User: The target is a bacterial molybdopterin synthase sulfur carrier subunit, and the binder is an antibody Fv.

Target sequence: MNAKVRVLFFGRLKDVTGLEEIYISDVKDVESLKKLLFVKFPKLSQEKFSVAINYEIIFGNENLKDNDEIALIPPVSGG

Starting design: VH: EVQLQQSGAELVRPGALVKLSCKASGFSITDAPIHWVKQRPEQGLEWIGWIDPEDDEIIYDPRFRGKASITADTSSNTAYLQLSSLTSEDAAVYYCATDLIPDDVLGDYWGQGTTLTVSA VL: DIQMTQSPSSLFASLGGKVTITCKASQDVDHELAWFQHKPGKGPRLLIHYPFIRMPGIPSRFSGSGSGRDYSFSISNLEPEDIATYYCLQEQKPSTFGGGTKLEIK

The predicted pose of the binder on its target:
């Protein structure tokens, strides 16, 4: 049930976390992943962003699978 | 429902000035940047500039500095594009757009376009 | 400013086929690139953002890739509704559109 996933940070979120990517183990769903990320990167909890699983934007909470790629996407600033 | 409603078609003389409007509904223009885009059949899409509501920063493509002036009026929830010293090169369709990607509502939104014709 | 070279300028393709469009930037744009669809009489529509991420409601037959200066966009299983002009946009400021690619389906 718990997955190892690759998390990708885009735009300003790279500066907030200091990373372009991180691997997170032992997560079951998007909400659990967010909680782990906010503990690891407290300033991230103050950011607005959308979540994509394997290049598709999702709404709400979804289960994660091993090797899922999770993108955190800030609001688009500029066209 | 998020919408951007642009002002109607304009027919203007060379050398004149025109002010195009873009009225937002379903959101406040203080919540998202407003972009302006020029479209001509032979030249495609050109980014003119944007206004960032967070700090009122305005950025123009260098080719539109001195030609375009972008403003916003939060009380009427309307953004404006002013074009000065009009020539035939300014005849185009002008779009306003916003990048609304909030936590629970996603998408780009574009106005319907305003056609500007510059007569001799 | 950053120049965007988009190719090809036009394409003819068959229903059910696949097309690929490319954009090359004059400098590294660090994945700040989007792909738009534009049909006559309507405003442009954002399809793909941060060159990989499909916007909500965009079918998976639309895809993007790339990094640095070199980006590509593909449409597979072409349908009649895909007839449009497609543009890349680099999103650093000031932003720059590519020259566009007009797609026609026989």

Where is the site?

Expert: It spans the target's strand residues F10, S50, A52 and I73, the loop around Y55 and I57, and the tail from P74 to G79, with K14, K34 and K48 nearby. Binder residues are marked HC (heavy chain) or LC (light chain), unmarked residues are the target's, and numbering is sequential along each chain. All structures and binding effects here are computed predictions, not measurements.

User: What happens with HC D99E, HC I101V and LC K93R? HC D99 packs on V76, HC I101 has no steady contact, and LC K93 grazes S77 and G78.

Expert: This variant is predicted to improve binding greatly and becomes the best design so far. HC E99 packs on P75 and V76 and hydrogen-bonds to the V76 backbone, probably thanks to its longer reach. The smaller HC V101 settles against K48, F49, S50 and P75, while LC R93 makes no steady contact. HC D104 also gains a salt bridge with K34.

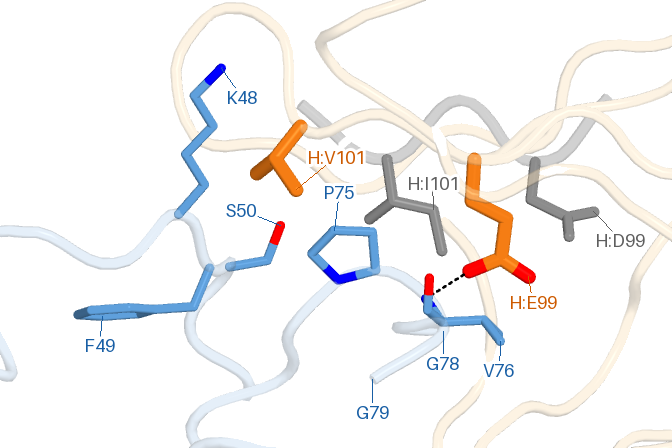
HC D99E and HC I101V near K48, F49, P75 and V76, with old side chains gray, new ones orange and target residues blue. Each close-up shows one of several predicted models, with close polar atoms joined by dashes; the discussion ignores those that don't recur across predictions.

User: Building on that, what about LC Y50S, LC F52N and LC R93K? LC Y50 packs on F10, G11, I73 and P74, and LC F52 on F10 and Y55; LC R93 has no steady partner.

Expert: They are predicted to impair binding severely and are dropped. No reliable pose emerges. Replacing both rings with small polar groups likely leaves the hydrophobic patch around F10 uncovered.

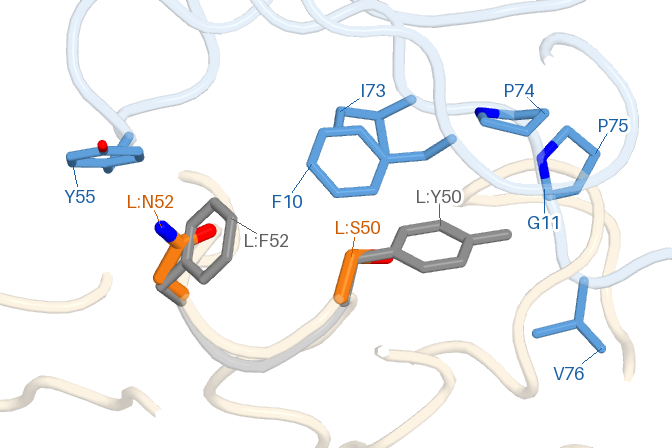
LC Y50S and LC F52N, overlaid on the earlier pose, near F10, Y55 and I73.

User: And HC L100Y with LC F52Y? HC L100 brushes P75, and LC F52 lies against F10 and Y55.

Expert: The pair is predicted to impair binding, so it is set aside. LC Y52 keeps the same partners, but HC Y100 finds none, and the HC D104 bridge to K34 disappears. The bulkier tyrosine may disturb HC CDR3.

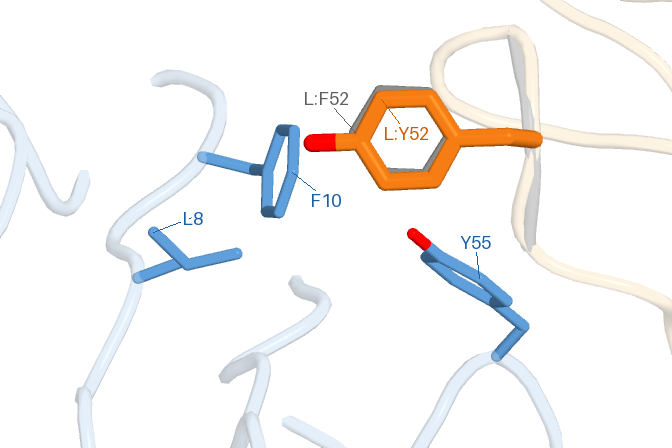
LC F52Y with L8, F10 and Y55.

User: HC E99 holds P75 and V76, and LC I53 packs on A52, Y55, I57 and I73. What do HC E99Y and LC I53V do?

Expert: Binding is predicted to be sharply impaired, and neither stays. HC Y99 still packs but loses the V76 hydrogen bond, and LC V53 no longer reaches I73. The pose shifts, and HC D104 loses its bonds to K34 and S50. Both original side chains may help fix the binder's position.

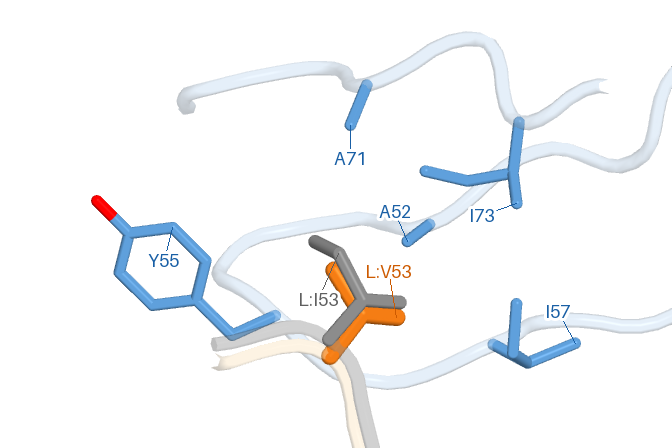
LC I53V among A52, Y55, I57 and I73.

User: How about HC V101L, LC R54M and LC P56L? HC V101 sits against K48, F49, S50 and P75. LC R54 pairs backbones with Y55 and forms a salt bridge with E56, and LC P56 packs on I57 and F59.

Expert: These are predicted to impair binding heavily and are discarded. The complex has no dependable pose. Methionine cannot form the salt bridge, and either leucine may crowd a snug fit.

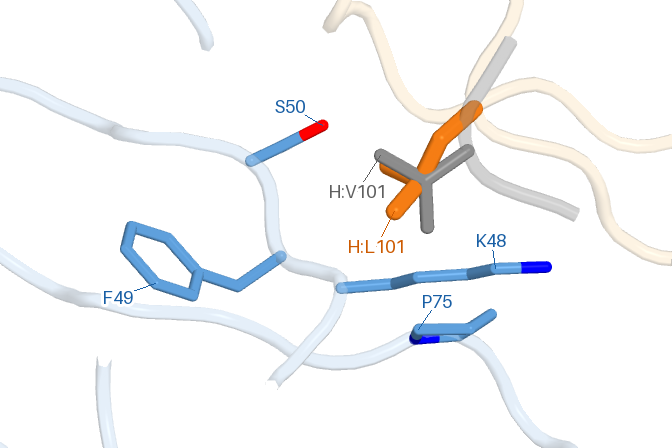
HC V101L beside K48, F49, S50 and P75.

User: What of HC D52R, HC D104T and LC F52Y? HC D52 skims G79, HC D104 bonds to K34 and S50, and LC F52 contacts F10 and Y55.

Expert: The variant is predicted to impair binding and is not kept. HC T104 only grazes F49, S50 and V51, HC R52 skims S77 and G78, and LC Y52 packs as before. Losing the negative charge opposite K34 is a plausible cause.

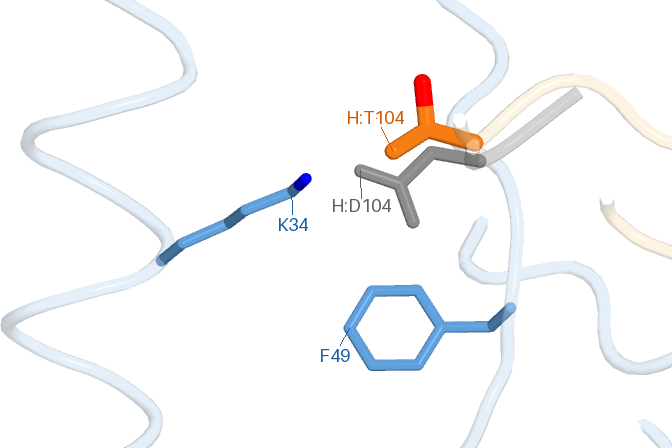
HC D104T near K34 and F49.

User: Consider HC E99I, LC D30Y, LC Y50M and LC R54K. The original residues engage V76, K14, the F10 patch and E56, respectively.

Expert: Together they are predicted to impair binding badly, so none carries forward. With no trustworthy pose, the cause is uncertain, but the variant removes the side chains behind the V76 hydrogen bond and K14 salt bridge, along with the ring over F10.

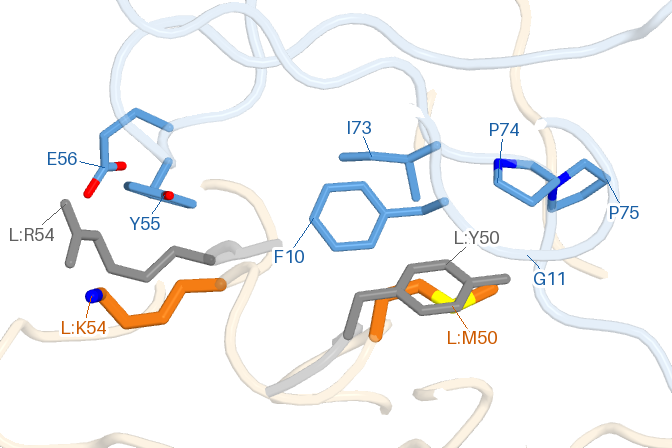
LC Y50M and LC R54K near F10, Y55, E56 and I73.

User: What about HC D31T, HC E99D, HC D104E and LC R93E? HC D31 brushes K48, HC E99 holds P75 and V76, HC D104 bonds to K34 and S50, and LC R93 has no steady contact.

Expert: This set is predicted to impair binding greatly and is dropped. The pose moves, HC D99 keeps only its V76 packing, HC T31 and HC E104 lack steady partners, and LC E93 grazes G79. HC positions 99 and 104 remain acidic, which suggests that length matters as well as charge.

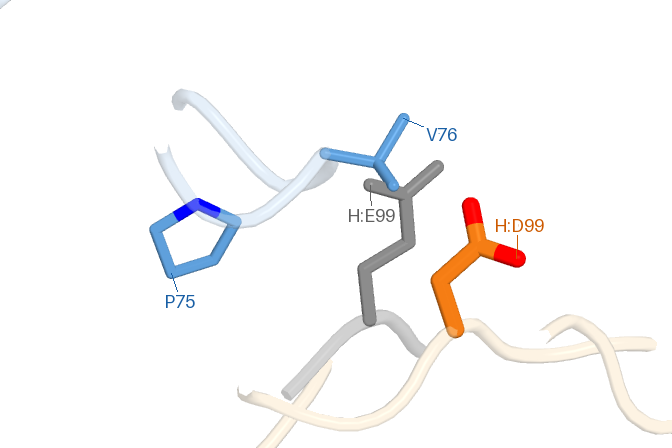
HC E99D with P75 and V76.

User: And LC H31L, LC M55L and LC E91L? LC H31 has no steady contact, LC M55 brushes I57, and LC E91 packs on V76.

Expert: The leucines are predicted to improve binding, giving a new best design so far. LC positions 31, 55 and 91 only lightly touch F10, I57 and V76, respectively, and LC Y50 loses a hydrogen bond to P74. The contacts explain little, though nonpolar groups may suit these hydrophobic neighbors.

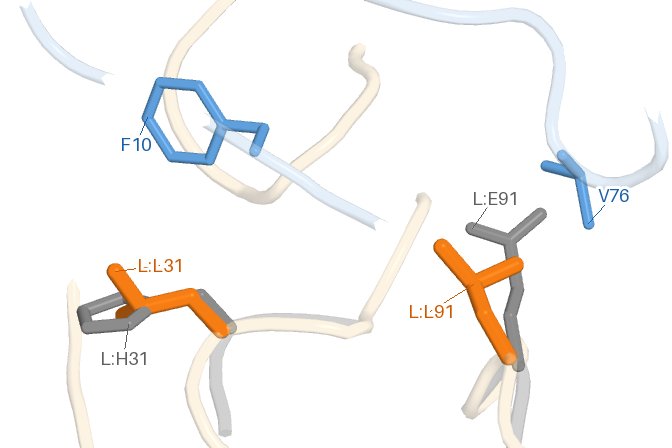
LC E91L and LC H31L near V76 and F10.

User: From there, what do HC V101R, LC L31F and LC L91D do? HC V101 packs on F49, S50 and P75, while the leucines graze F10 and V76.

Expert: They are predicted to impair binding severely and are left behind. No pose is convincing. Arginine is probably too large for the valine's niche, and aspartate puts charge back beside the nonpolar V76.

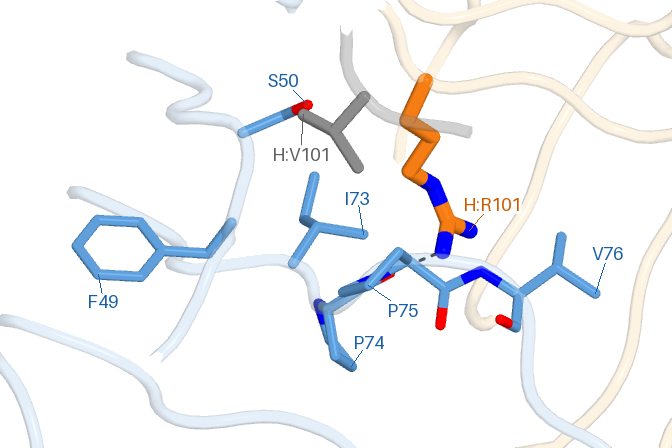
HC V101R near F49, S50 and P75.

User: LC Y50 covers F10, G11, I73 and P74, and LC I53 contacts A52, Y55, I57 and I73. How do LC Y50F and LC I53R fare?

Expert: Binding is predicted to be strongly impaired, so both are dropped. The pose is unresolved. Forcing arginine into a hydrophobic cluster seems costlier than removing a hydroxyl, but the effects cannot be separated.

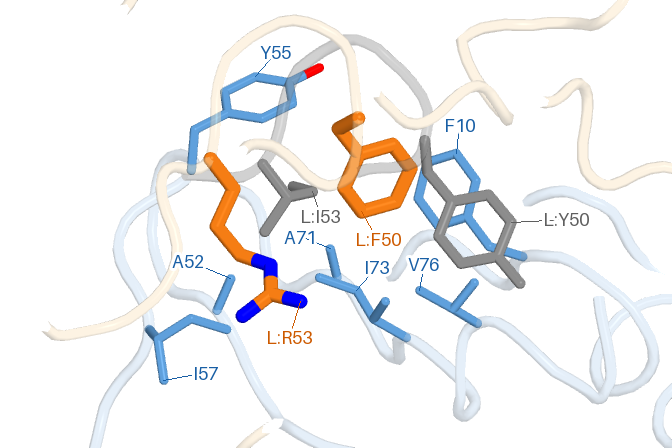
LC Y50F and LC I53R near F10, A52, Y55, I57 and I73.

User: What about HC P53L and HC G107R? Neither original residue steadily touches the target.

Expert: The pair is predicted to improve binding, and this becomes the best design so far. Neither new residue makes steady contact either. However, HC W50 gains packing on V76, and HC D52 and HC D55 hydrogen-bond to the backbones of G78 and G79. Replacing proline and glycine may reshape the loops around the tail.

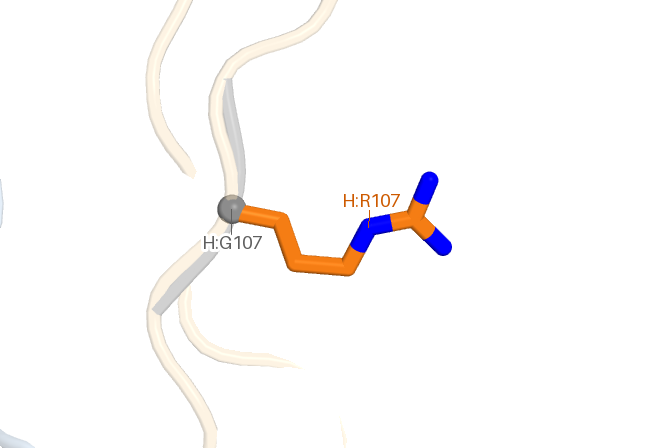
HC G107R, with no target residue close enough to be drawn.

User: On that design, what do HC P102I, LC F52I and LC R93M change? HC P102 has no steady contact, LC F52 packs on Y55, and LC R93 now hydrogen-bonds to S77 and packs on G78.

Expert: Predicted binding is essentially unchanged, and the mutations are not adopted. HC I102 has no steady partner, LC I52 still meets Y55, and LC M93 skims the tail. Hydrogen bonds to the tail vanish, perhaps offset by new contacts with K48 and P74.

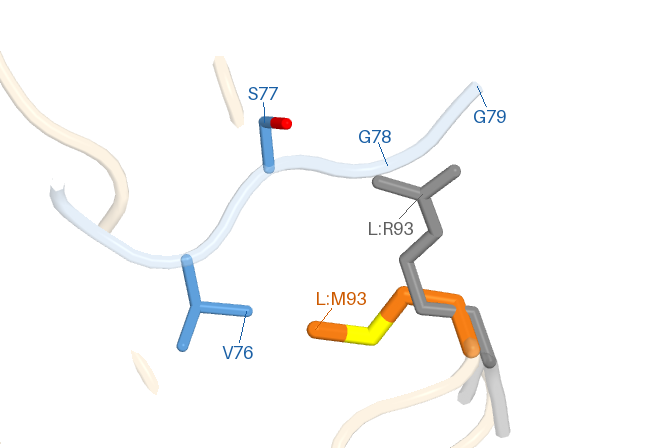
LC R93M beside V76, S77, G78 and G79.

User: And HC P33G, LC Y50H and LC L55I? HC P33 packs on S77, LC Y50 on F10, G11 and I73, and LC L55 brushes I57.

Expert: This combination is predicted to impair binding and is set aside. HC G33 loses S77, LC H50 packs only on F10, and LC I55 still brushes I57. The smaller, more polar ring probably covers the hydrophobic patch less well.

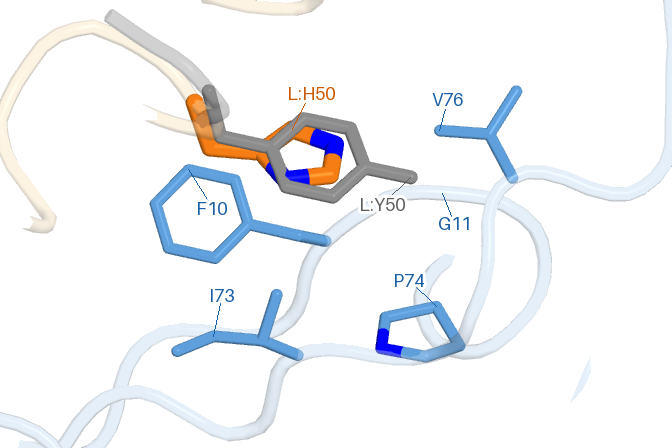
LC Y50H near F10, G11 and I73.

User: What happens with HC P102I, LC P51A, LC F52R and LC R93M? Neither proline has steady contact, LC F52 meets Y55, and LC R93 holds S77 and G78.

Expert: The variant is predicted to improve binding and takes over as the best design so far. HC I102 and LC A51 lack steady contacts, LC R52 packs on Y55, and LC M93 on G78. HC L106 gains P74 and P75, though hydrogen bonds to the tail are lost. Only LC A51 and LC R52 distinguish this from the neutral variant, so the benefit likely involves one or both. Arginine can lie against an aromatic ring.

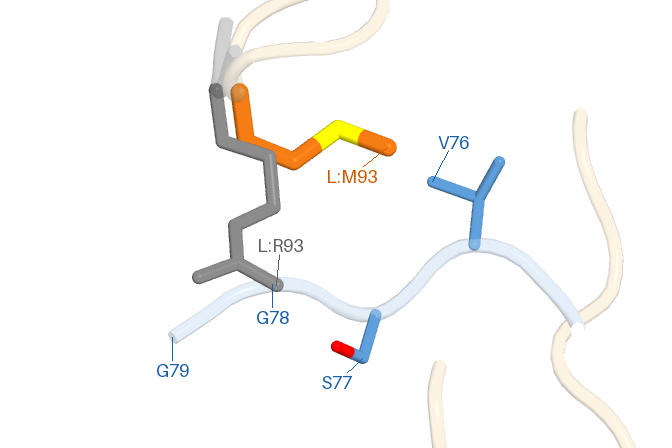
LC R93M with V76, S77, G78 and G79.

User: From this design, how about LC Y50D and LC R54H? LC Y50 packs on F10, I73 and P74 and hydrogen-bonds to P74; LC R54 bonds to Y55 and E56.

Expert: They are predicted to impair binding and are not kept. LC D50 retains only F10. LC H54 pairs backbones with Y55 and I57 but merely packs on E56. Lost hydrophobic cover and the missing salt bridge could both contribute.

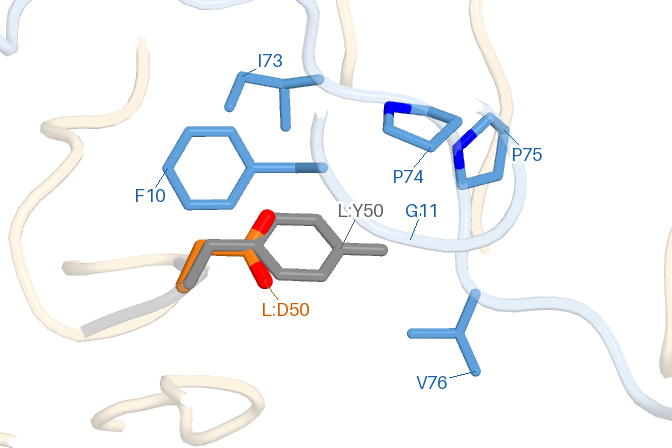
LC Y50D near F10, I73 and P74.

User: LC D30 and LC E32 form salt bridges with K14, and LC D30 also lies near the like-charged E20. What do LC D30P and LC E32I do?

Expert: The mutations are predicted to impair binding, so both are dropped. LC P30 just grazes K14, and LC I32 brushes V76. Losing the salt bridges apparently outweighs any relief from repulsion with E20.

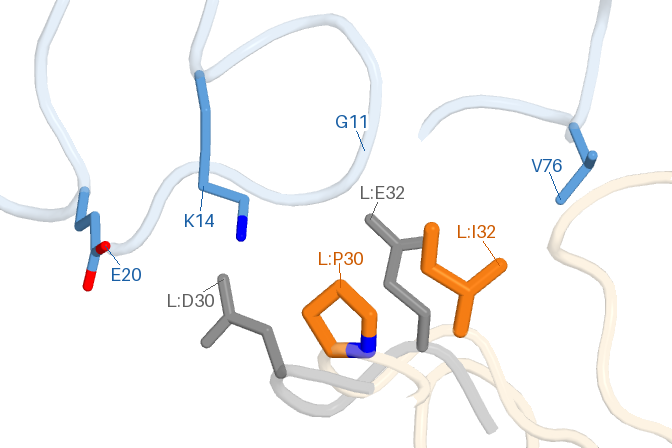
LC D30P and LC E32I near K14, E20 and V76.

User: Which design is best overall?

Expert: It carries HC P53L, HC D99E, HC I101V, HC P102I and HC G107R, plus LC H31L, LC P51A, LC F52R, LC M55L, LC E91L and LC K93M. It is predicted to improve binding greatly over the start, with a confidently modelled interface.

Final design: VH: EVQLQQSGAELVRPGALVKLSCKASGFSITDAPIHWVKQRPEQGLEWIGWIDLEDDEIIYDPRFRGKASITADTSSNTAYLQLSSLTSEDAAVYYCATELVIDDVLRDYWGQGTTLTVSA VL: DIQMTQSPSSLFASLGGKVTITCKASQDVDLELAWFQHKPGKGPRLLIHYARIRLPGIPSRFSGSGSGRDYSFSISNLEPEDIATYYCLQLQMPSTFGGGTKLEIK

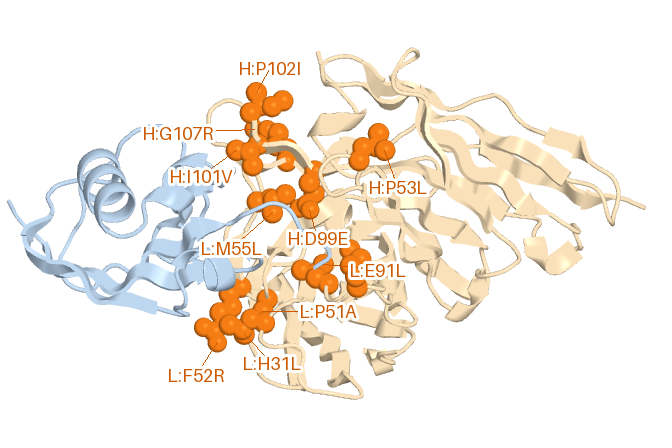
The whole final complex, with the target pale blue, the binder pale orange and side chains that differ from the start as orange spheres.

User: What does this target want from a binder?

Expert: The predictions favor a hydrophobic center with charged partners around it, although mutations come in groups and individual roles remain inferences. LC Y50 supplies a large ring for F10, I73 and P74, LC I53 fills the space among A52, Y55, I57 and I73, and HC L106 covers I73 through P75. HC position 101 suits a compact valine, and HC position 99 a glutamate that reaches the V76 backbone. Around these, the predictions favor HC D104 opposite K34, LC D30 and LC E32 opposite K14, and LC R54 opposite E56, while LC position 52 accepts nonaromatic side chains against Y55. They disfavor replacing LC Y50, shrinking or charging LC I53, enlarging HC V101, changing the length of HC E99 or HC D104, and removing those salt bridges.